Design review of a minibinder against an Azospirillum HTH iclR-type domain-containing protein

The target was an HTH iclR-type domain-containing protein from Azospirillum, possibly a single domain of it.

Target sequence: MVSPRLCWEQMRAKRVFIQRDLVVPGVSVRTAKSFLEKAMAAGLVRMKEPRQKSGGVQPAVYELVQDVGRRCPRFRKGKLDPVPQPFERMWAAMKPLRSGWTVRELASLTRSGESNTWNYVAALRRHGYLDTLAEAVGGAFPTEGRYRLKKGKNTGPDAPQALRGGRLWDPNLSILVDAVTE

Starting binder sequence: PTKEELQELVNEVLRLFKELMTPEFAEEYGGWVKDVIDIMAGQLKENNPETLKIFKRFLEETIELEKEMLAAQQ

Here is the predicted structure of the unmutated complex.
Amino acid sequence: MVSPRLCWEQMRAKRVFIQRDLVVPGVSVRTAKSFLEKAMAAGLVRMKEPRQKSGGVQPAVYELVQDVGRRCPRFRKGKLDPVPQPFERMWAAMKPLRSGWTVRELASLTRSGESNTWNYVAALRRHGYLDTLAEAVGGAFPTEGRYRLKKGKNTGPDAPQALRGGRLWDPNLSILVDAVTE
Amino acid sequence: PTKEELQELVNEVLRLFKELMTPEFAEEYGGWVKDVIDIMAGQLKENNPETLKIFKRFLEETIELEKEMLAAQQ
């Protein structure tokens, strides 16, 4: 269960919220408070209205002032930690590797699981992003496939995103990329 | 690989990393550079020559790409 992600989604959806708005199924009060405090310390959230000083109980109101995007931010020592996701590391790593790579090599370089890496590479292959330099061969004497980013498919700094249903979103081009046809 | 060959590989990786880590590069590529640093630290502890070789190749090709970009600005 990814509790901080749900907090972030609530912050993005509401924009102006109280702490309790972040306490959804799968998120404890403690987790919501911790994430909110870190987001404030990093400058992504501000206190718009302080807690009521007298009379009835009015909770503090917060505002999301810097939306860093769909991916849940991580924090370290009171600052935003820009550690990229595995597929973002794979994209960054394959861009300069014009001599080619195997799935095992890419997984090792990016400290990613081999299955996760294979899935991302397969998605990029299906959508025409990769040259196949050597085909994977199964059986008694298997050999590893070797790939590289196709010339002209280094579309930009943001990694293409594999979506449900086998679709691929390229944020650099702001398009859903069609799977290649044979 | 021999112990000496592994040490030479480690030394070359460190040299390439220092060459890549200019202030300009660190500023432009900071986030994923941190991830690369973490990967390198893990590889040095494990002394895995296969992984060090791919990391060396990554550094070499990244440096070459950076030089190409700087030359295009001339």
């Amino acid at each position: 269960m990814v509790s901080p992600r749900l907090c972030w989604e609530q912050m993005r959806a509401k924009r102006v919220f109280i702490q309790r708005d972040l306490v959804v199924p799968g998120v404890s009060v403690r987790t919501a408070k911790s994430f909110l405090e870190k987001a404030m310390a990093a400058g992504l959230v501000r206190m718009k209205e302080p807690r009521q000083k007298s009379g009835g109980v009015q909770p503090a109101v917060y505002e999301l002032v810097q939306d860093v995007g769909r991916r849940c931010p991580r924090f370290r020592k009171g600052k935003l930690d820009p550690v990229p996701q595995p597929f973002e590391r794979m994209w960054a790593a394959m861009k300069p590797l014009r001599s080619g790579w195997t799935v095992r090599e890419l997984a090792s370089l990016t400290r990613s699981g081999e299955s996760n890496t294979w899935n991302y590479v397969a998605a990029l292959r299906r959508h025409g992003y990769l040259d196949t330099l050597a085909e994977a061969v199964g059986g008694a004497f298997p050999t590893e496939g070797r790939y590289r980013l196709k010339k002209g498919k280094n579309t930009g700094p943001d990694a293409p995103q594999a979506l449900r249903g086998g679709r691929l979103w390229d944020p650099n081009l702001s398009i859903l990329v069609d799977a290649v046809t044979e | 690989p021999t112990k000496e060959e592994l040490q030479e590989l480690v030394n070359e990786v460190l040299r390439l990393f220092k060459e890549l880590m200019t202030p300009e590069f660190a500023e432009e590529y900071g986030g994923w550079v941190k991830d690369v640093i973490d990967i390198m630290a893990g590889q040095l502890k494990e002394n895995n020559p296969e992984t060090l070789k791919i990391f060396k190749r990554f550094l070499e090709e990244t440096i070459e790409l950076e030089k190409e970009m700087l030359a295009a600005q001339q």

All structures and binding outcomes here came from computational prediction, and none was measured experimentally.

The first candidate, Glu46Asp + Phe58Val, was predicted to weaken binding greatly, so the starting design remained the parent. In the binder's third helix, Phe58 had rested against the target's Ala93, Pro96, Leu97 and Leu109, of which valine reached only Leu97. Asp46, in a binder loop, gained a salt bridge to target Arg111, but the pose shifted and the binder's Leu65 and Glu68 lost their contacts. Valine was probably too short for this nonpolar patch, although neither replacement was tested alone.

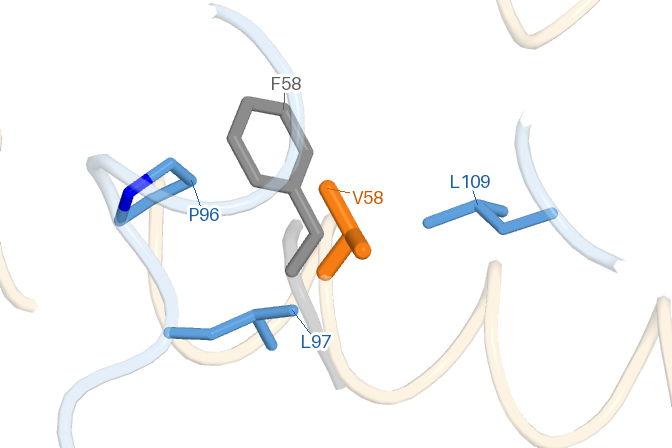
Phe58Val near target Pro96, Leu97 and Leu109, with the old binder laid onto the new pose, the old side chain gray, the new one orange and target residues blue. In every panel, a dashed line is a polar contact in that particular model; only those that persist from model to model count as bonds in the text.

Pro23Glu + Ala72Glu was predicted to strengthen binding and became the parent. Neither position, in the binder's second and third helices respectively, had a steady target contact before or after, so the contacts did not explain the gain.

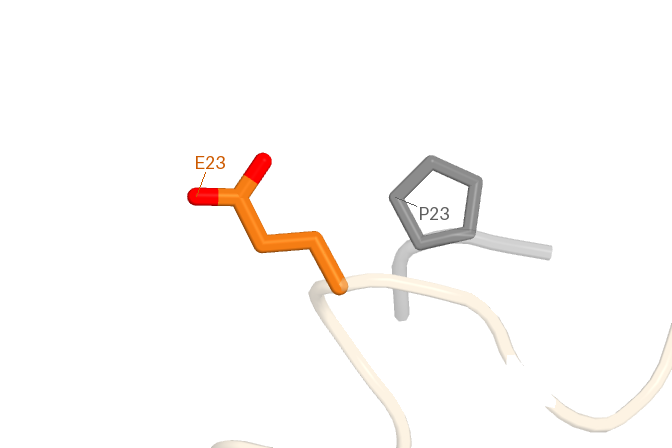
Pro23Glu, with no target residue close enough to be drawn.

With Phe58Leu, predicted binding strengthened greatly, and the replacement was carried forward. Leucine kept the target's Ala93, Leu97 and Leu109 while giving up Pro96. Along the binder's second helix, Ile39 lost target Arg111, but Tyr29 met target Pro157, and Trp32 lay against target Lys95 and hydrogen-bonded to the backbone of Ala92. The smaller side chain may have let that helix settle more favorably in this background.

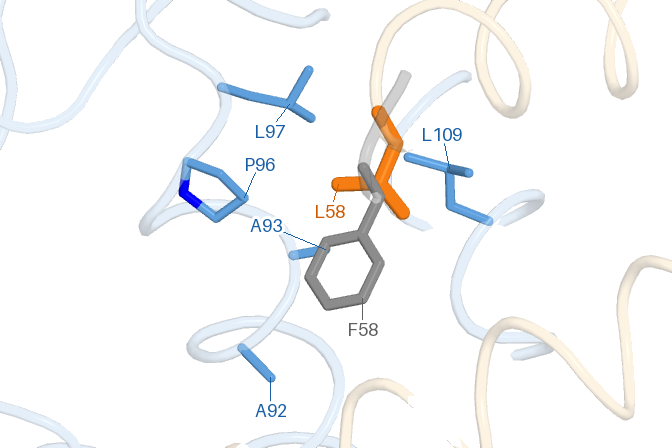
Phe58Leu with target Ala92, Ala93, Pro96, Leu97 and Leu109.

Leu52Gln left predicted binding essentially unchanged and was not kept. This third-helix position made no lasting contact with the target as either residue, which probably explained its tolerance of a polar side chain.

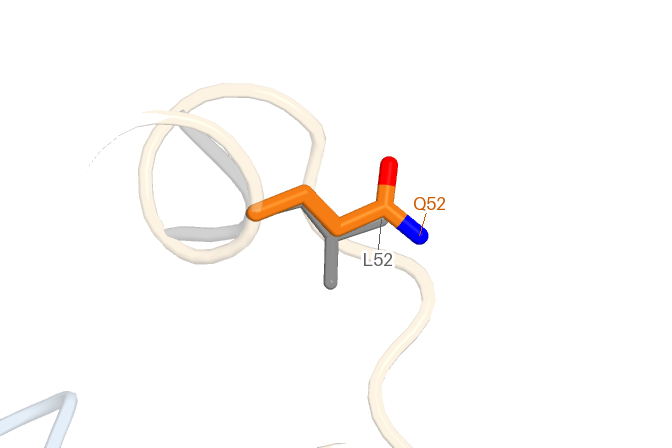
Leu52Gln, with no target residue within drawing distance.

A large predicted weakening followed Asp35Ala, and the parent stood. In that parent, second-helix Asp35 formed a salt bridge with target Arg71, whereas alanine only rested against target Pro84. The binder's Tyr29 and Trp32 also came away from target Pro157, and Trp32 from Lys95. New contacts from binder Thr51 to target Ser108 and from binder Leu58 to target Pro96 did not compensate. The charge pair seemed to help position the second helix in this parent.

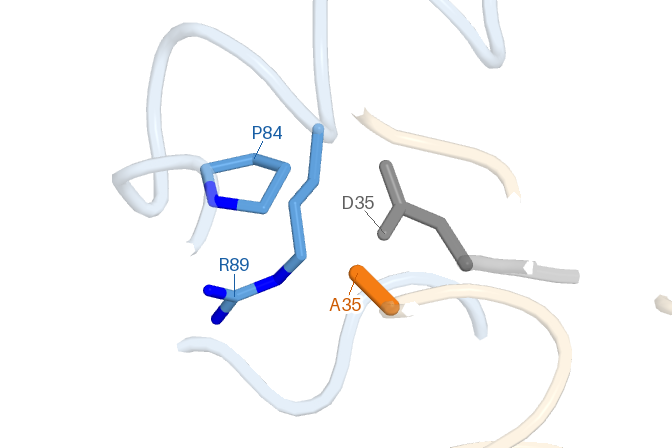
Asp35Ala near target Pro84 and Arg89, with the old binder laid onto the new pose.

Gly31Arg made no real difference to predicted binding and was set aside. The second-helix glycine had only grazed target Arg71. Arginine lay against that residue but brought two positive charges together, so the added contact and the repulsion may have canceled.

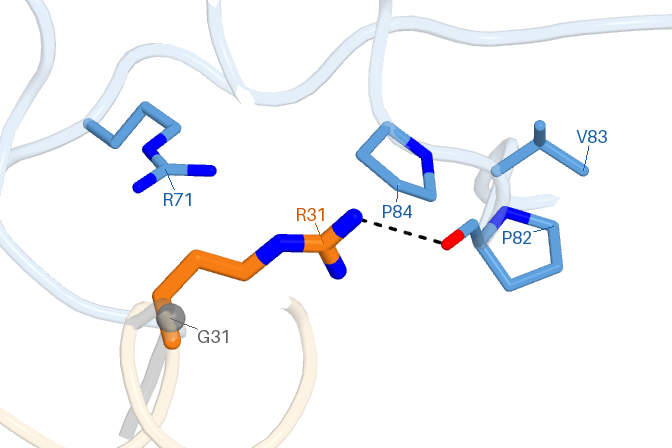
Gly31Arg with target Arg71, Pro82, Val83 and Pro84.

Predicted binding also held level with Ala41Glu + Gln73Met, which left the parent in place. Neither the second-helix position nor the one near the binder's C-terminus engaged the target in either form. Binder Gln43 lost its nonpolar contact with target Leu109 at no evident cost.

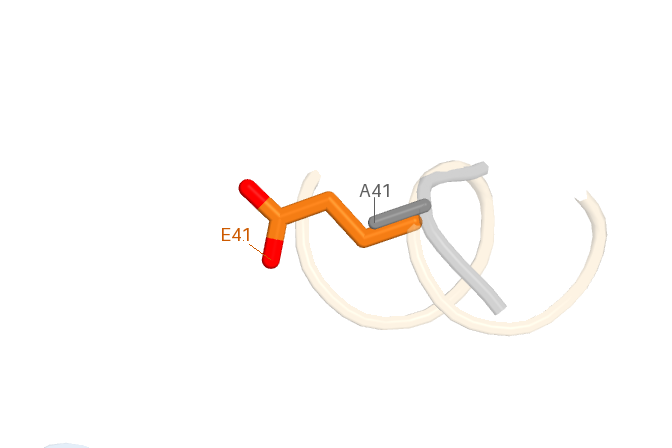
Ala41Glu, with no target residue near enough to be shown.

Ile39Val + Gln43Ala + Leu65Asn was predicted to weaken binding severely and was dropped. In the second helix, Ile39 had sat against the target's Arg89 and Ala93, while valine merely brushed Leu109. Alanine could not make the hydrogen bonds from Gln43 to the target backbone at Ser108 and Leu109. In the third helix, Asn65 lost leucine's contact with target Pro96. The pose moved, and although some new contacts formed, the salt bridges from binder Glu27 and Glu28 to target Arg12 and Arg70 broke. With several contacts removed together, no single replacement could be blamed.

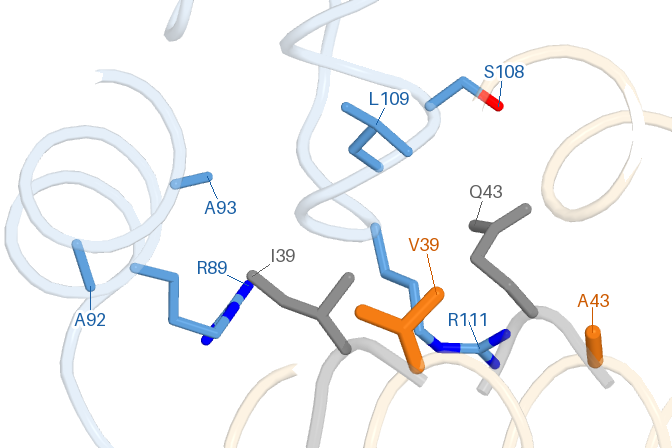
Ile39Val and Gln43Ala with target Arg89, Ala92, Ala93, Ser108, Leu109 and Arg111.

The candidate Gly31Arg + Asp35Ala + Leu58Phe was predicted to strengthen binding, and it became the parent. Arg31 still lay near the like charge of target Arg71, but now formed a salt bridge with target Asp158. Ala35 traded the Arg71 bridge for contact with target Pro84, and Phe58 regained target Pro96. Binder Asp38 paired with target Arg89, and binder Ile39 and Thr51 reached target Leu109 and Ser108, while the Glu27 and Glu28 bridges were lost.

Separately, the first two replacements had been neutral and very unfavorable, and the third undid a large predicted gain. Their effects evidently depended on one another. Perhaps removing Asp35 freed Arg31 to pair with target Asp158, but no candidate isolated that idea.

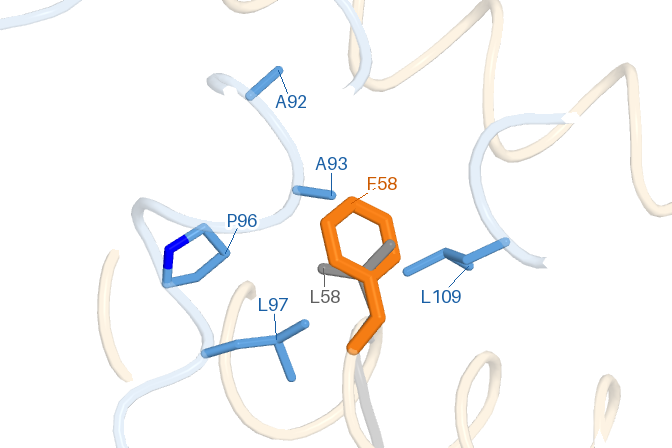
Leu58Phe with target Ala92, Ala93, Pro96, Leu97 and Leu109.

Glu61Ile was predicted to weaken binding drastically and was rejected. From the third helix, Glu61 had lain along the target's Pro96 and Leu97 and hydrogen-bonded to the backbone of Arg98 and Ser99, as well as to the Ser99 side chain. With isoleucine, the binder could not be placed reliably at all. A carboxylate suits a loop offering several hydrogen-bond donors, and a branched hydrocarbon cannot satisfy them, which likely accounted for the loss.

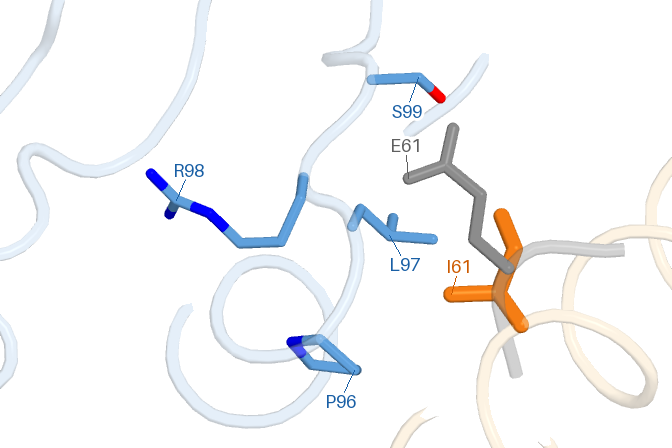
Glu61Ile with target Pro96, Leu97, Arg98 and Ser99.

For Glu68Asp, predicted binding stayed about the same, and the parent was retained. The shorter acid, late in the third helix, no longer formed glutamate's salt bridge with target Arg98. That peripheral pair apparently contributed little.

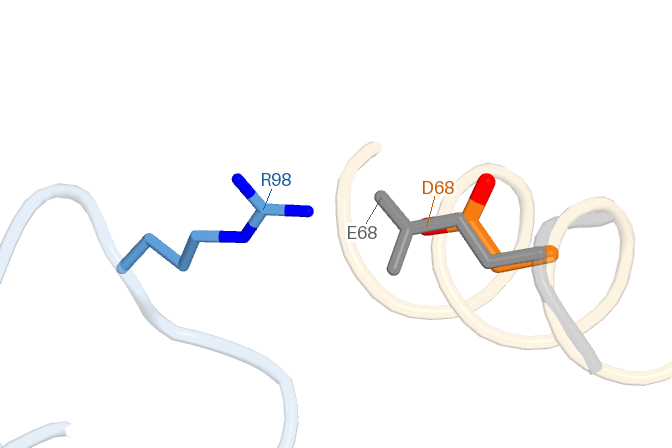
Glu68Asp with target Arg98.

Tyr29Asn + Lys34Ala + Gln43Leu, all in the second helix, brought a steep predicted weakening and was discarded. Asn29 lost the contact between the tyrosine ring and target Pro157, while position 34 touched the target only lightly either way. Leu43 lay against target Leu109 but could not hydrogen-bond to the Ser108 and Leu109 backbone. Binder Ile39 also lost target Ala93 and Leu109, and binder Thr51 its bond to Ser108. The changes at 29 and 43 were the likelier causes, though their shares were unresolved.

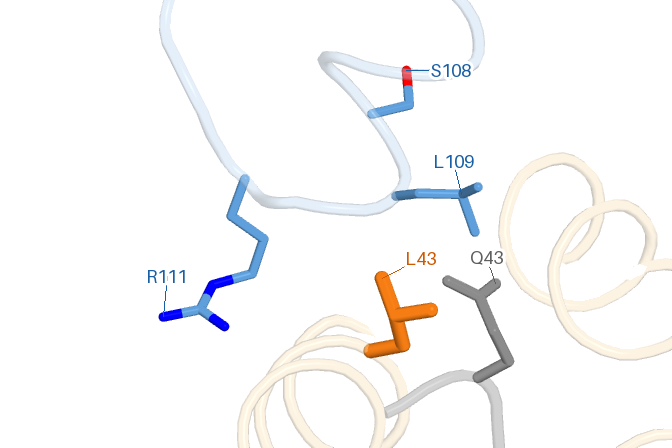
Gln43Leu with target Ser108, Leu109 and Arg111.

Lys34Met + Ile39Phe + Glu61Ile was likewise predicted to weaken binding greatly and was not adopted. No dependable pose emerged. In the parent, Lys34 had skimmed the target's Pro82 and Pro84, and Ile39 had met its Arg89, Ala93 and Leu109. Because Glu61Ile had done the same alone, this candidate revealed little about the other replacements.

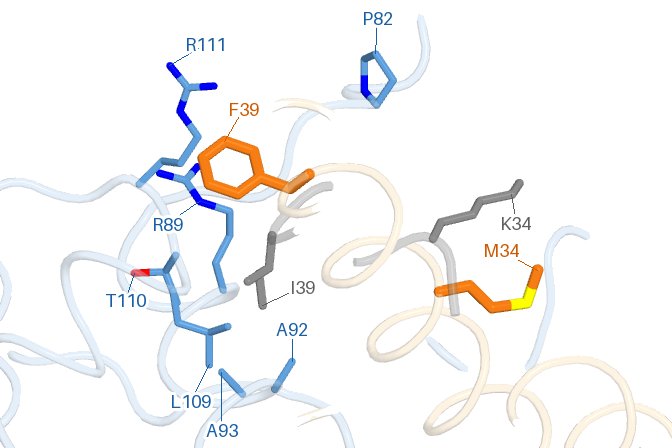
Ile39Phe and Lys34Met with target Pro82, Arg89, Ala92, Ala93, Leu109, Thr110 and Arg111.

Ile39Leu + Phe58Tyr was predicted to weaken binding, leaving the parent unchanged. Leu39 kept the target's Ala93 and Leu109 but lost Arg89. Tyr58 preserved the phenylalanine's contacts and added a hydrogen bond to the backbone of target Ala92. The altered shape at 39 or the cost of burying a hydroxyl at 58 may have outweighed that bond.

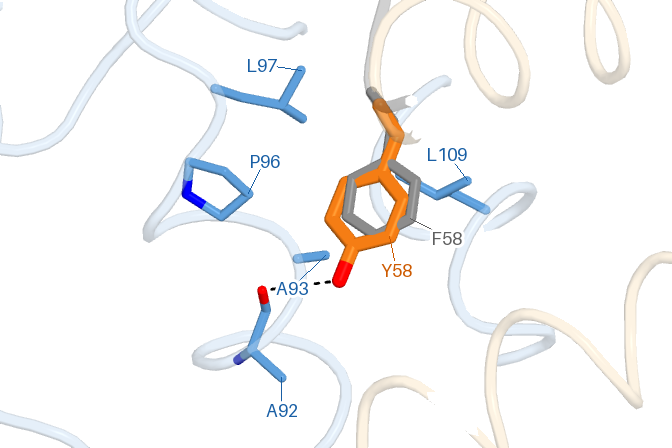
Phe58Tyr with target Ala92, Ala93, Pro96, Leu97 and Leu109.

With Glu28Gln + Ala35Leu + Phe58Tyr, predicted binding weakened sharply, and the candidate was dropped. In the second helix, Gln28 lost a faint contact with target Pro157, and Leu35 met target Ala92 instead of Pro84. Tyr58 covered the usual patch without the extra hydrogen bond. Binder Tyr29 lost target Pro157, binder Trp32 its bond to target Ala92, and binder Asp38 its contact with target Pro84. The bulkier Leu35 may have disturbed the helix's seating, but it was not tested alone.

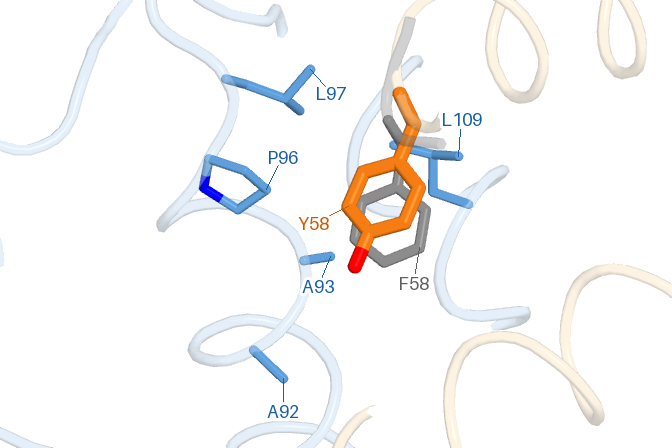
Phe58Tyr, made alongside Glu28Gln and Ala35Leu, with target Ala92, Ala93, Pro96, Leu97 and Leu109.

The best design overall carried Pro23Glu + Gly31Arg + Asp35Ala + Ala72Glu, with position 58 back at phenylalanine. It had a confidently modelled interface and was predicted to bind far more strongly than the start.

Final binder sequence: PTKEELQELVNEVLRLFKELMTEEFAEEYGRWVKAVIDIMAGQLKENNPETLKIFKRFLEETIELEKEMLAEQQ

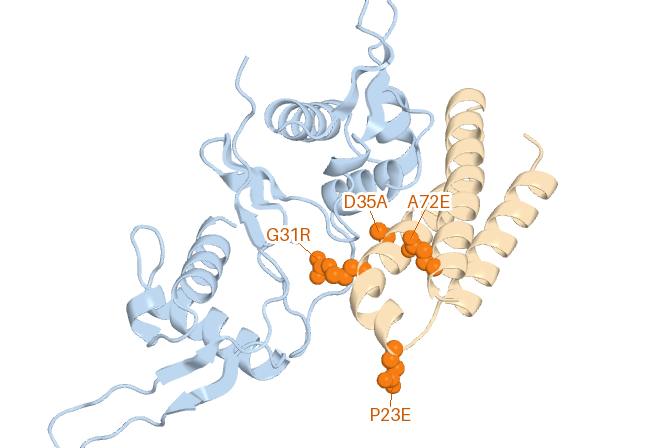
The final complex, with the target pale blue, the binder pale orange and side chains that differ from the start as orange spheres.

The predictions favored a binder that covered the target's Ala93, Pro96, Leu97 and Leu109 with nonpolar side chains: phenylalanine or leucine at 58, depending on the background, supported by Ile39, Ile54, Phe55 and Leu65. The clearest polar requirement was binder Glu61, bonding to the target's Arg98 and Ser99. Binder Arg57 also paired with target Glu105, and binder Gln43 and Thr51 bonded around target Ser108, though none of these was varied alone.

Along the second helix, the favored designs had aromatic Tyr29 and Trp32 against target Pro157 and Lys95, with either Asp35 paired to target Arg71 or, alongside Phe58, a small Ala35 with Arg31 paired to target Asp158. Binder positions 41, 52, 68 and 73 tolerated the changes tried. The predictions argued against isoleucine at 61 and against removing Asp35 on its own. Less conclusively, since these came only in combinations, they disfavored valine or tyrosine at 58, leucine at 35, and replacing Tyr29, Ile39 or Gln43.